# Fitting an antibody to integration host factor subunit alpha

The surface this antibody covers takes in the target's N-terminal tail, the helix after it, a short loop and the start of a second helix. It offers acidic side chains on the first helix and basic ones on the second. The target is integration host factor subunit alpha from a Legionellales bacterium, and the binder is an antibody Fv.

Target sequence: MTTLTKADIADRLSQMLSVSRPSAKKFVNEFFDTMVDTLSKCEDLKISGFGSFIIHAKNARPGRNPKSGEPKTIDARKVVIFKPGSKLKDKLKLSKVDIKTVENV

Starting binder: VH: EVQLVQSGAEVKKPGESLRISCKGSGYTFTDSYIEWVRQMPGKGLEWMGDINLKSSFTTYSPSFQGHVTISADKSISTAYLQWSSLKASDTAMYYCARRREDDELHFDYWGQGTLVTVSS VL: DIVMTQTPLSLPVTPGEPASISCKSSQSLLDEDDDIDYLTWYLQKPGQSPQLLIYWGSNRASGVPDRFSGSGSGTDFTLKISRVEAEDVGVYYCQNIFMVTDTFGQGTKLEIK

Modelled complex:
């Protein structure tokens, strides 16, 4: 199974655009650092043709340690939700790559 | 200690397939690249391509694109270089080398080489 | 692609004397943002695999003796050996690591005369 990394994106850009490896790496790092900076301010982020990143707040709630059974508070937290755009969803539907389907109980 | 150990010498005929291997030890294999370099008899070094072992993404020199396949089996810390149909001009020494993920970009450790001889 | 040109291709040297090898690239290997020259030197001793000598134009790799030094910037690089020893015999290669398609120089064969 292939898992894409920032290094791979940079290498691909370097090769395709004839840009040096250090410049491509700087560009990719700055691109994702800008995304992190935006999301860390609790601002939403949209990339046309790809999808949106939305910040959601989750409230504190009671829970339990699954191994010990002892009570444990699940603290309030912020999460980032990615919502794929229609182009991405359509391309996934047309994919001929098989994956295992897992049923929840 | 970091080591790269390559498979043994091969004698083949044109048109046959071949896969040679490079096994890494003494470091975290998946935090690196394996680079493949050809040295034809009496000639210099030629970069063939590499594999990012964290991602399994490969990059090829234009001179070798479509002629060879680079792959890896991470479970046994081994990278591979493969031909589907050897040519006499593939007779050469083949080296693997490690490049660290942390952007130093140089090849710091090299395998001992695999001699491939392709003749009628 | 970046073409790497080494001179001389053959370098006979008397033991104890200095040696100098030139490597020129068709394009600059200097990244002006980090001020690093993306140029590497290797030595391949007779019957052995290549070994790293110098990275980033001038940085000695671990275990490389002080008599080896790299200098130059941009398109012109030099490897110097202050006092050649018998163990220094072999072929020296420079390598561009600036672009994804890595390229090597032709090699310089250093021999004791």
């Amino acid at each position: 199974m292939t898992t894409l990394t920032k290094a791979d994106i940079a290498d691909r850009l370097s090769q395709m655009l004839s840009v040096s490896r250090p410049s491509a790496k700087k560009f990719v790092n700055e691109f994702f650092d800008t995304m992190v900076d935006t999301l860390s301010k609790c601002e939403d982020l949209k990339i046309s043709g790809f999808g949106s990143f939305i910040i959601h707040a989750k409230n504190a709630r009671p829970g339990r340690n699954p191994k010990s059974g002892e009570p444990k508070t699940i603290d309030a937290r912020k999460v980032v939700i990615f919502k794929p755009g229609s182009k991405l969803k359509d391309k996934l539907k047309l994919s001929k790559v098989d994956i295992k389907t897992v049923e929840n109980v | 200690e970091v080591q790269l150990v390559q498979s043994g010498a091969e004698v083949k005929k044109p048109g046959e397939s071949l896969r040679i291997s490079c096994k890494g030890s003494g470091y975290t294999f998946t935090d690196s690249y394996i680079e493949w370099v050809r040295q034809m008899p009496g000639k210099g070094l030629e970069w063939m391509g590499d594999i990012n072992l964290k991602s399994s993404f490969t990059t090829y020199s234009p001179s070798f694109q479509g002629h060879v396949t680079i792959s890896a089996d991470k479970s046994i810390s081994t990278a591979y270089l493969q031909w589907s149909s050897l040519k006499a001009s593939d007779t050469a020494m083949y080296y693997c080398a490690r490049r660290r993920e942390d952007d130093e970009l140089h090849f710091d450790y090299w395998g001992q080489g695999t001699l491939v001889t392709v003749s009628s | 692609d970046i073409v790497m040109t080494q001179t001389p291709l053959s370098l006979p040297v008397t033991p104890g004397e200095p040696a100098s090898i030139s490597c020129k690239s068709s394009q600059s290997l200097l990244d002006e943002d980090d001020d690093i020259d993306y140029l590497t030197w290797y030595l391949q001793k007779p019957g052995q695999s290549p070994q790293l000598l110098i990275y980033w134009g001038s940085n000695r790799a671990s275990g490389v003796p002080d008599r080896f030094s790299g200098s130059g910037s941009g398109t012109d690089f030099t490897l110097k050996i202050s006092r050649v020893e018998a163990e220094d015999v072999g072929v020296y290669y420079c390598q561009n690591i600036f672009m994804v398609t890595d390229t090597f120089g032709q090699g310089t064969k250093l021999e004791i005369k």

HC and LC mark the binder's heavy and light chains, each numbered sequentially rather than by an antibody convention. At the outset, HC CDR2 meets the target's tail and Asp8, HC CDR3 and LC CDR3 flank target Arg21, and LC CDR1 reaches target Pro22 and Lys26.

All structures and substitution effects here are computed, not measured. Each design is built from and compared with the best one so far, called the template.

## 1. LC p.Ile97Tyr

Q: LC Ile97, in CDR3, only grazes target Arg21. Does p.Ile97Tyr leave the target bound more firmly?

A: No, about as firmly in the prediction, so the template stays. The tyrosine packs against target Arg21 and hydrogen-bonds to it through backbone and side chain, and LC Met99 adds a backbone bond. These extra contacts bring no clear benefit.

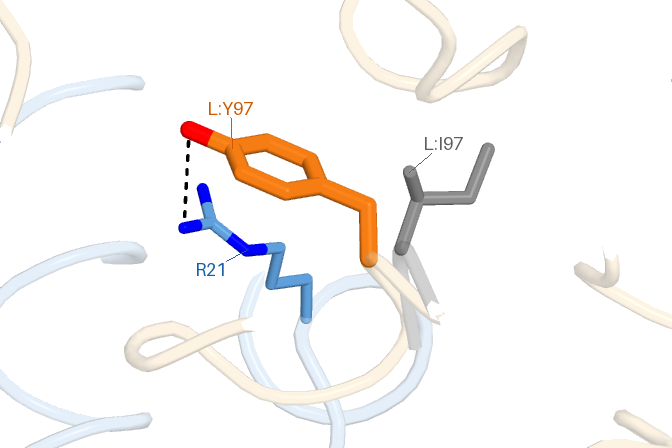
LC p.Ile97Tyr, with the old side chain gray, the new one orange and target Arg21 blue. These views use one predicted model apiece and draw its polar contacts as dashes; the text counts only contacts that most of the models share.

## 2. LC p.Ile97Leu

Q: Suppose the same LC isoleucine, at the edge of target Arg21, takes p.Ile97Leu. What happens to binding?

A: Predicted binding stays put, and so does the template. Leucine brushes the arginine just as lightly, as might be expected of an isomer.

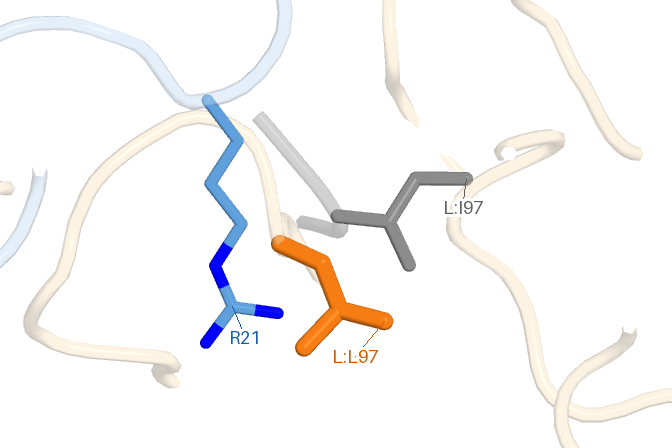
LC p.Ile97Leu beside target Arg21.

## 3. LC p.Tyr38Arg

Q: LC Tyr38, in CDR1, rests against target Pro22. Is p.Tyr38Arg neutral?

A: No, it is predicted to be detrimental and is dropped. The arginine cannot be placed reliably. Aromatic rings stack well on proline, and a positive charge probably suits this basic patch poorly.

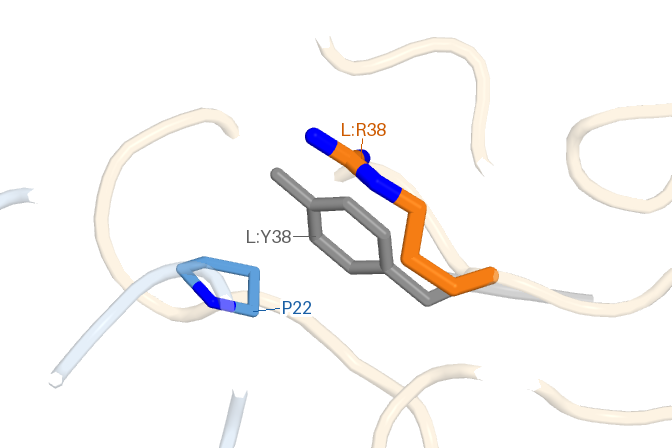
LC p.Tyr38Arg beside target Pro22.

## 4. HC p.Leu105Tyr

Q: HC Leu105, in CDR3, lies against target Arg21. How would binding shift with p.Leu105Tyr?

A: It is predicted to strengthen, and this design becomes the template. Tyrosine keeps the contact, while LC Ile97 gains a backbone hydrogen bond to the same arginine. An aromatic face may suit arginine's flat, charged end better than leucine does.

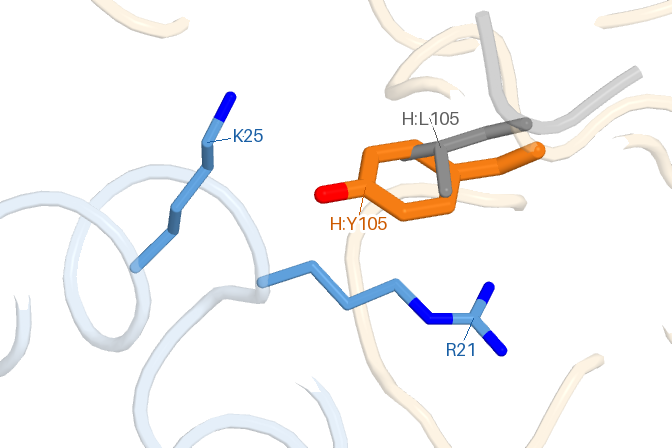
HC p.Leu105Tyr with target Arg21 and Lys25.

## 5. HC p.Glu101Leu/p.Tyr105Glu and LC p.Ile97Gly

Q: HC Glu101 has no steady target contact, while HC Tyr105 and the LC Ile97 backbone hold target Arg21. With leucine, glutamate and glycine in their respective places: gain, loss or wash?

A: A large predicted loss, leaving the template unchanged. No dependable pose emerges. Losing the ring and loosening LC CDR3 could both disturb the arginine's site, but their effects cannot be separated.

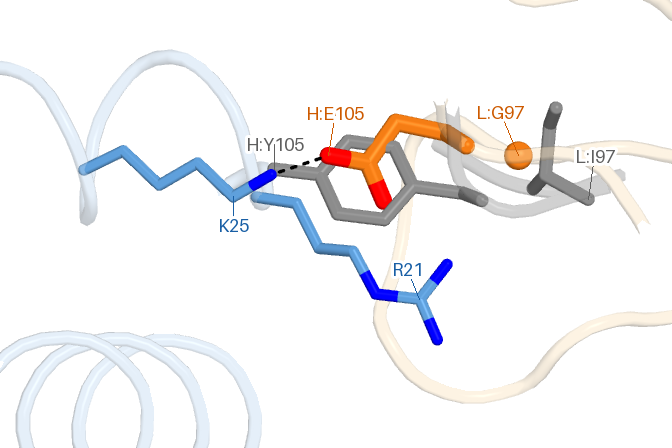
HC p.Tyr105Glu and LC p.Ile97Gly with target Arg21 and Lys25.

## 6. HC p.Asp50Glu/p.Phe57Thr

Q: In HC CDR2, Asp50 skims target Arg21, and Phe57 covers target Leu4, Asp8 and Arg12. Is the target held more firmly after p.Asp50Glu/p.Phe57Thr?

A: No, less firmly by prediction, and the pair is discarded. The new contacts are uncertain. Threonine may be too small to replace the ring, though the longer acid could also contribute.

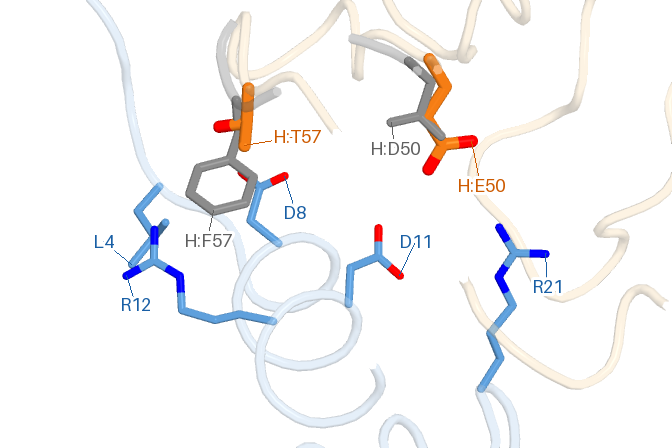
HC p.Asp50Glu/p.Phe57Thr with target Leu4, Asp8, Asp11, Arg12 and Arg21.

## 7. HC p.Ser55Asn/p.Tyr105Asn and LC p.Ile97Gly

Q: HC Ser55 hydrogen-bonds to target Thr3 and Asp8, while HC Tyr105 and LC Ile97 engage target Arg21. Are these three substitutions neutral together?

A: No, they are predicted to be highly detrimental, and the template stands. Their placement is unresolved. As in design 5, the HC tyrosine goes and an LC glycine arrives, suggesting a shared cause without clearing the serine substitution.

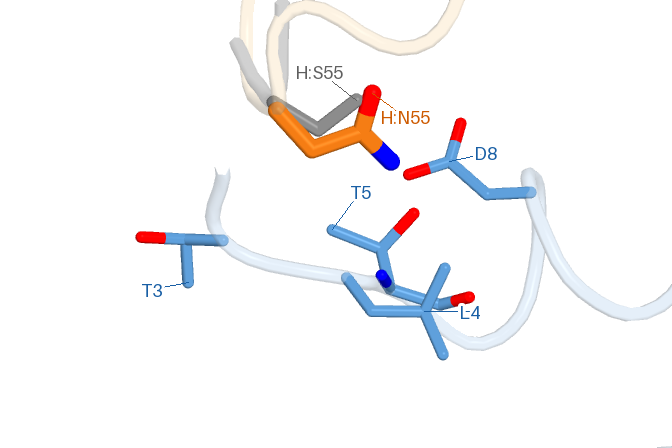
HC p.Ser55Asn, laid onto the template's pose, with target Thr3, Leu4, Thr5 and Asp8.

## 8. LC p.Ile97Thr

Q: The LC Ile97 backbone hydrogen-bonds to target Arg21. How would binding respond to p.Ile97Thr?

A: It is expected to strengthen, and threonine enters the template. The same bond persists, so contacts do not explain the gain. A smaller, polar, still branched side chain may suit the loop, although tyrosine and leucine were tried on an earlier template.

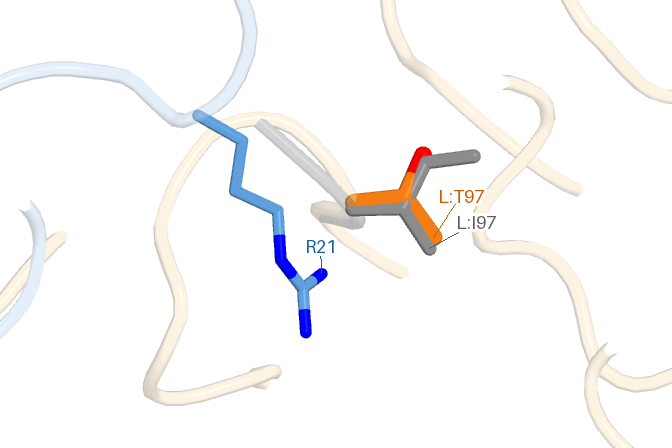
LC p.Ile97Thr beside target Arg21.

## 9. HC p.Ser56Asn/p.Phe57Tyr/p.Glu104Ser

Q: HC Ser56 grazes target Met1 and Thr2, HC Phe57 lies on target Leu4 and Asp8, and HC Glu104 has no lasting contact. Is this trio of substitutions a gain, loss or wash?

A: A predicted gain, and all three carry forward. HC Asn56 hydrogen-bonds to the target Met1 backbone, HC Tyr57 extends the ring's packing to target Thr2, and HC Ser104 stays unengaged. A better grip on the tail is plausible, but no single substitution can claim the credit.

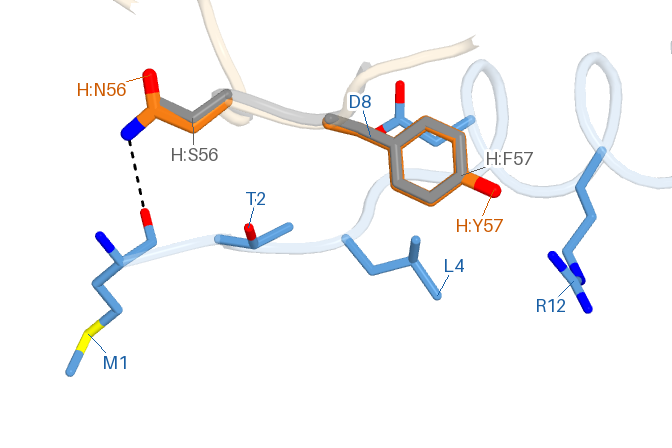
HC p.Ser56Asn/p.Phe57Tyr with target Met1, Thr2, Leu4, Asp8 and Arg12.

## 10. LC p.Asp35Gly/p.Thr101Asn

Q: LC Asp35, in CDR1, makes no consistent contact, and LC Thr101, in CDR3, just reaches target Gln15. Does p.Asp35Gly/p.Thr101Asn give a firmer hold?

A: Yes, the modelled hold is firmer, making this the template. LC Asn101 hydrogen-bonds to target Gln15. LC Val100 gains a backbone bond to target Ser14, while LC Met99 loses one to target Arg21. The amide's longer reach may help, though the glycine could act indirectly.

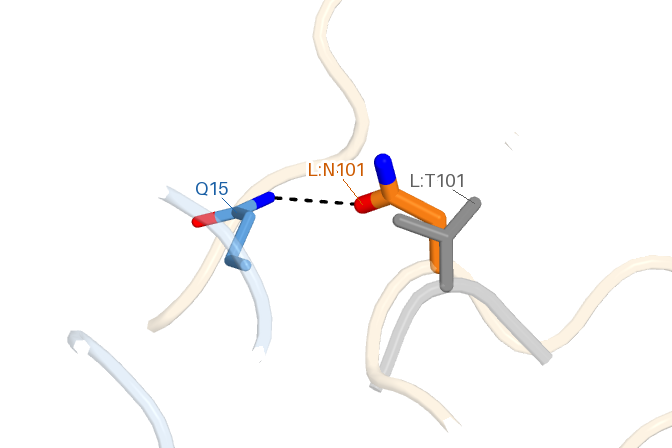
LC p.Thr101Asn beside target Gln15.

## 11. HC p.Asn56Ser/p.Tyr57Phe and LC p.Asn101Pro

Q: HC Asn56 bonds to target Met1, HC Tyr57 covers target Thr2, Leu4 and Asp8, and LC Asn101 bonds to target Gln15. What happens if the first two revert and the third becomes proline?

A: Predicted binding decreases, so the template is kept. Phenylalanine preserves the packing, but both asparagine bonds vanish, which likely matters. LC Asp31 also loses a salt bridge to target Lys26, and LC Val100 leaves target Asp11.

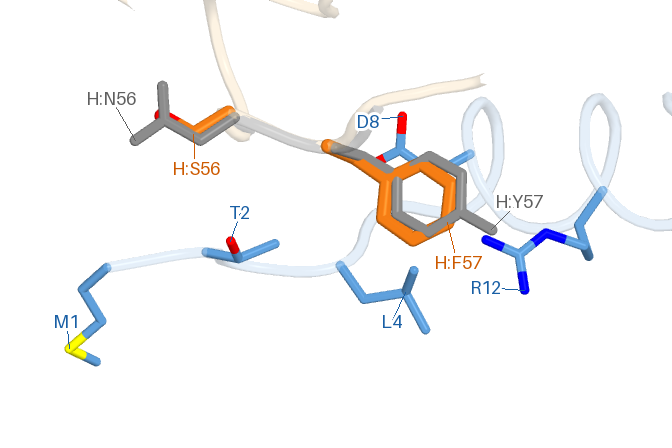
HC p.Asn56Ser/p.Tyr57Phe with target Met1, Thr2, Leu4, Asp8 and Arg12.

## 12. LC p.Asp102Ser

Q: LC Asp102, in CDR3, forms a salt bridge with target Arg21. Is p.Asp102Ser neutral?

A: Yes, roughly neutral as computed, and it is not adopted. Serine makes no steady contact. Backbone bonds from LC Thr97 and Val100 disappear too, while LC Met99 regains its bond to the arginine, perhaps compensating in part.

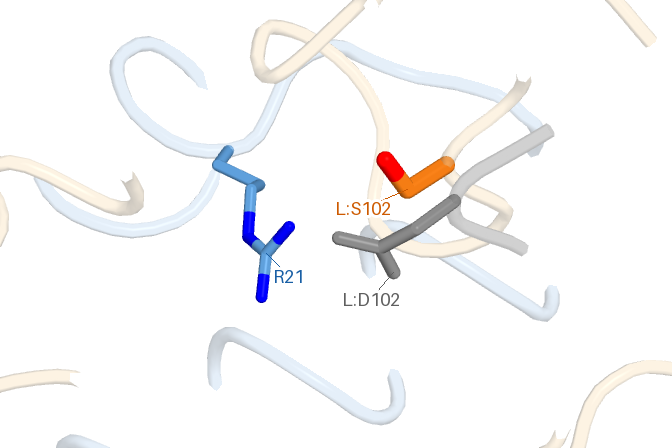
LC p.Asp102Ser beside target Arg21.

## 13. HC p.Tyr33Phe/p.Asp103Pro/p.Tyr105Thr

Q: HC Tyr33, in CDR1, brushes target Ala7 and Asp11, HC Asp103 pairs with target Lys25, and HC Tyr105 leans on target Arg21. How would these substitutions shift binding?

A: It is predicted to weaken sharply, and none is kept. HC Phe33 still grazes target Asp11, but both CDR3 positions disengage and LC Thr97 loses its backbone bond. Giving up a salt bridge and ring packing together is the likely cost.

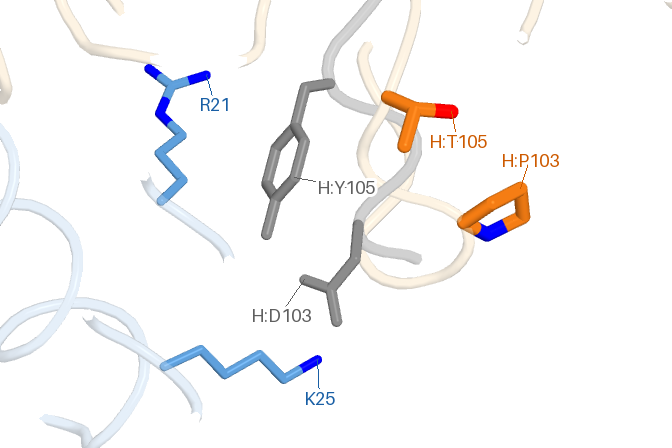
HC p.Asp103Pro/p.Tyr105Thr with target Arg21 and Lys25.

## 14. HC p.Tyr57Pro/p.Asp103Glu

Q: HC Tyr57 sits on target Thr2, Leu4 and Asp8, and HC Asp103 bridges to target Lys25. A quick check on p.Tyr57Pro/p.Asp103Glu: gain, loss or wash?

A: A large computed loss, so the template remains. Both new residues keep the old partners, yet LC Asp31 loses its salt bridge to target Lys26 and LC Asp33 stops packing there. Proline's rigidity or glutamate's length may shift how the antibody sits.

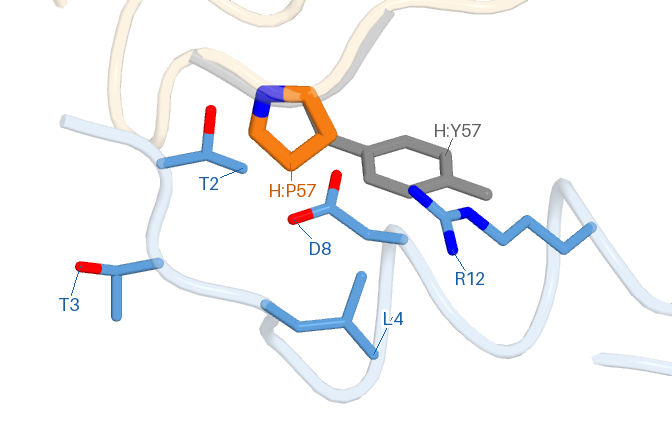
HC p.Tyr57Pro with target Thr2, Thr3, Leu4, Asp8 and Arg12.

## 15. HC p.Asn52Arg and LC p.Phe98Gly/p.Met99Thr

Q: HC Asn52 hydrogen-bonds to target Asp8. LC Phe98 covers target Ser20 and Pro22 and bonds backbone to backbone with Arg21, while LC Met99 covers target Ser18 and Val19. Do the replacements bind more firmly?

A: No, far less firmly in the prediction, and they are set aside. HC Arg52 gains a salt bridge to target Asp8 and a bond to Thr5, and other contacts appear. Both LC replacements make backbone bonds to target Arg21, but their packing is gone and contacts with target Thr2 and Lys26 erode. The new polar bonds apparently cannot cover those losses.

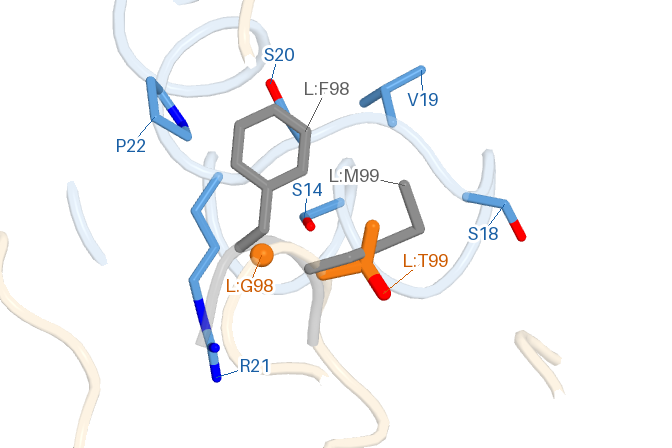
LC p.Phe98Gly/p.Met99Thr with target Ser14 and Ser18 through Pro22.

## 16. LC p.Tyr38Val/p.Phe98Asn/p.Asp102Gly

Q: LC Tyr38 and Phe98 both press on target Pro22, and LC Asp102 pairs with target Arg21. What happens when they become valine, asparagine and glycine?

A: Predicted binding falls steeply, and the template is retained. The pose is too uncertain to read, but removing both rings around the proline is a plausible cause.

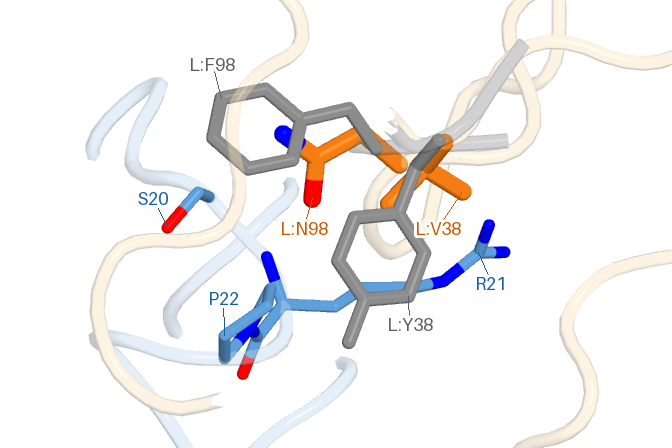
LC p.Tyr38Val/p.Phe98Asn, laid onto the template's pose, with target Ser20, Arg21 and Pro22.

## 17. LC p.Asp37Asn

Q: LC Asp37, in CDR1, has no regular partner on the target. Is p.Asp37Asn neutral?

A: Yes, about neutral by prediction, and the template keeps aspartate. Asparagine finds no partner either, suggesting that this charge matters little.

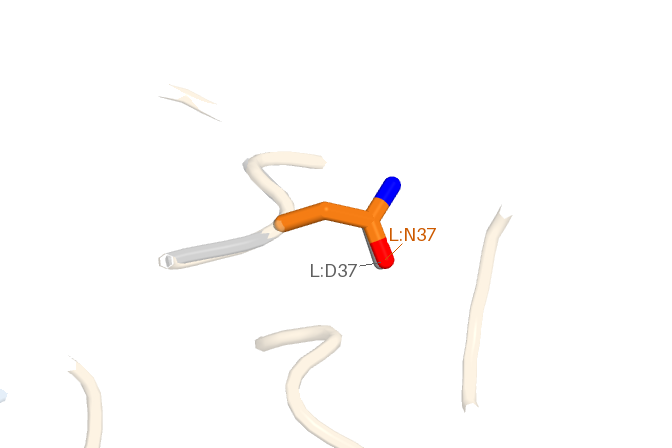
LC p.Asp37Asn, with no target residue near enough to draw.

## 18. LC p.Met99Leu/p.Asp102Phe

Q: LC Met99 lies along target Ser18 and Val19, and LC Asp102 bridges to target Arg21. How would binding shift with p.Met99Leu/p.Asp102Phe?

A: It is expected to weaken greatly, and the pair is rejected. Leucine packs against target Ser20 instead and makes a backbone bond to Arg21, which phenylalanine also touches. LC Thr97 loses its bond, and the hold on target Lys26 loosens. Since serine is tolerated at LC position 102, added bulk or the missing methionine seems likelier to blame than lost charge alone.

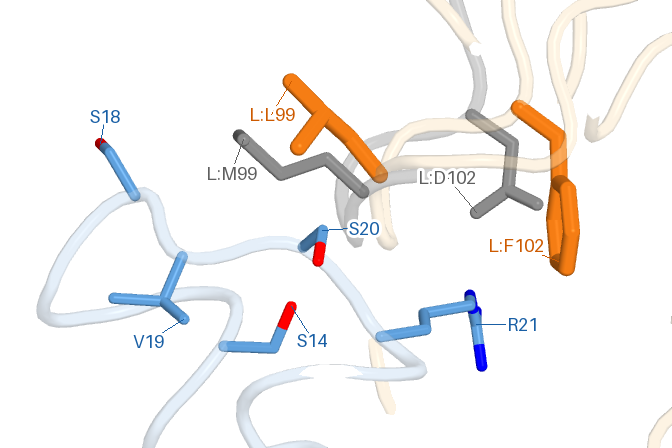
LC p.Met99Leu/p.Asp102Phe with target Ser14 and Ser18 through Arg21.

## What this target wants from a binder

Design 10 is the best overall, combining HC p.Ser56Asn/p.Phe57Tyr/p.Glu104Ser/p.Leu105Tyr with LC p.Asp35Gly/p.Ile97Thr/p.Thr101Asn. Its predicted binding is far better than the starting binder's, with moderate confidence in the modelled interface.

Final binder: VH: EVQLVQSGAEVKKPGESLRISCKGSGYTFTDSYIEWVRQMPGKGLEWMGDINLKSNYTTYSPSFQGHVTISADKSISTAYLQWSSLKASDTAMYYCARRREDDSYHFDYWGQGTLVTVSS VL: DIVMTQTPLSLPVTPGEPASISCKSSQSLLDEDDGIDYLTWYLQKPGQSPQLLIYWGSNRASGVPDRFSGSGSGTDFTLKISRVEAEDVGVYYCQNTFMVNDTFGQGTKLEIK

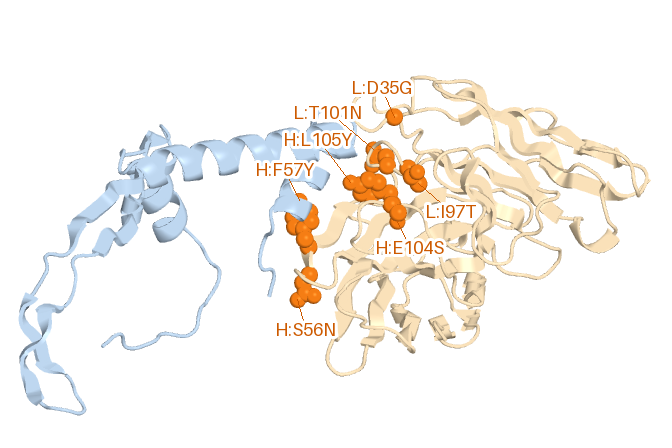
The final complex, with the target pale blue, the binder pale orange and side chains that differ from the start as orange spheres.

Around target Arg21, the hub of the interface, the predictions favor tyrosine at HC 105 and threonine at LC 97, the only gains traced to single substitutions. Nearby they favor aromatic rings at LC 38 and 98 against target Pro22, and methionine at LC 99 along the target's loop. Acids at HC 103 and LC 31 and 33 meet target Lys25 and Lys26, whereas the salt bridge from LC 102 appears dispensable.

At the target's tail and first helix, they favor small hydrogen-bonding residues at HC 52, 55 and 56, a ring at HC 57, and asparagine at LC 101 facing target Gln15, though this evidence comes from combined substitutions.

The predictions argue against arginine at LC 38, and against combinations that strip interface rings or put proline or glycine at contacting positions. They favor preserving close packing over simply adding hydrogen bonds.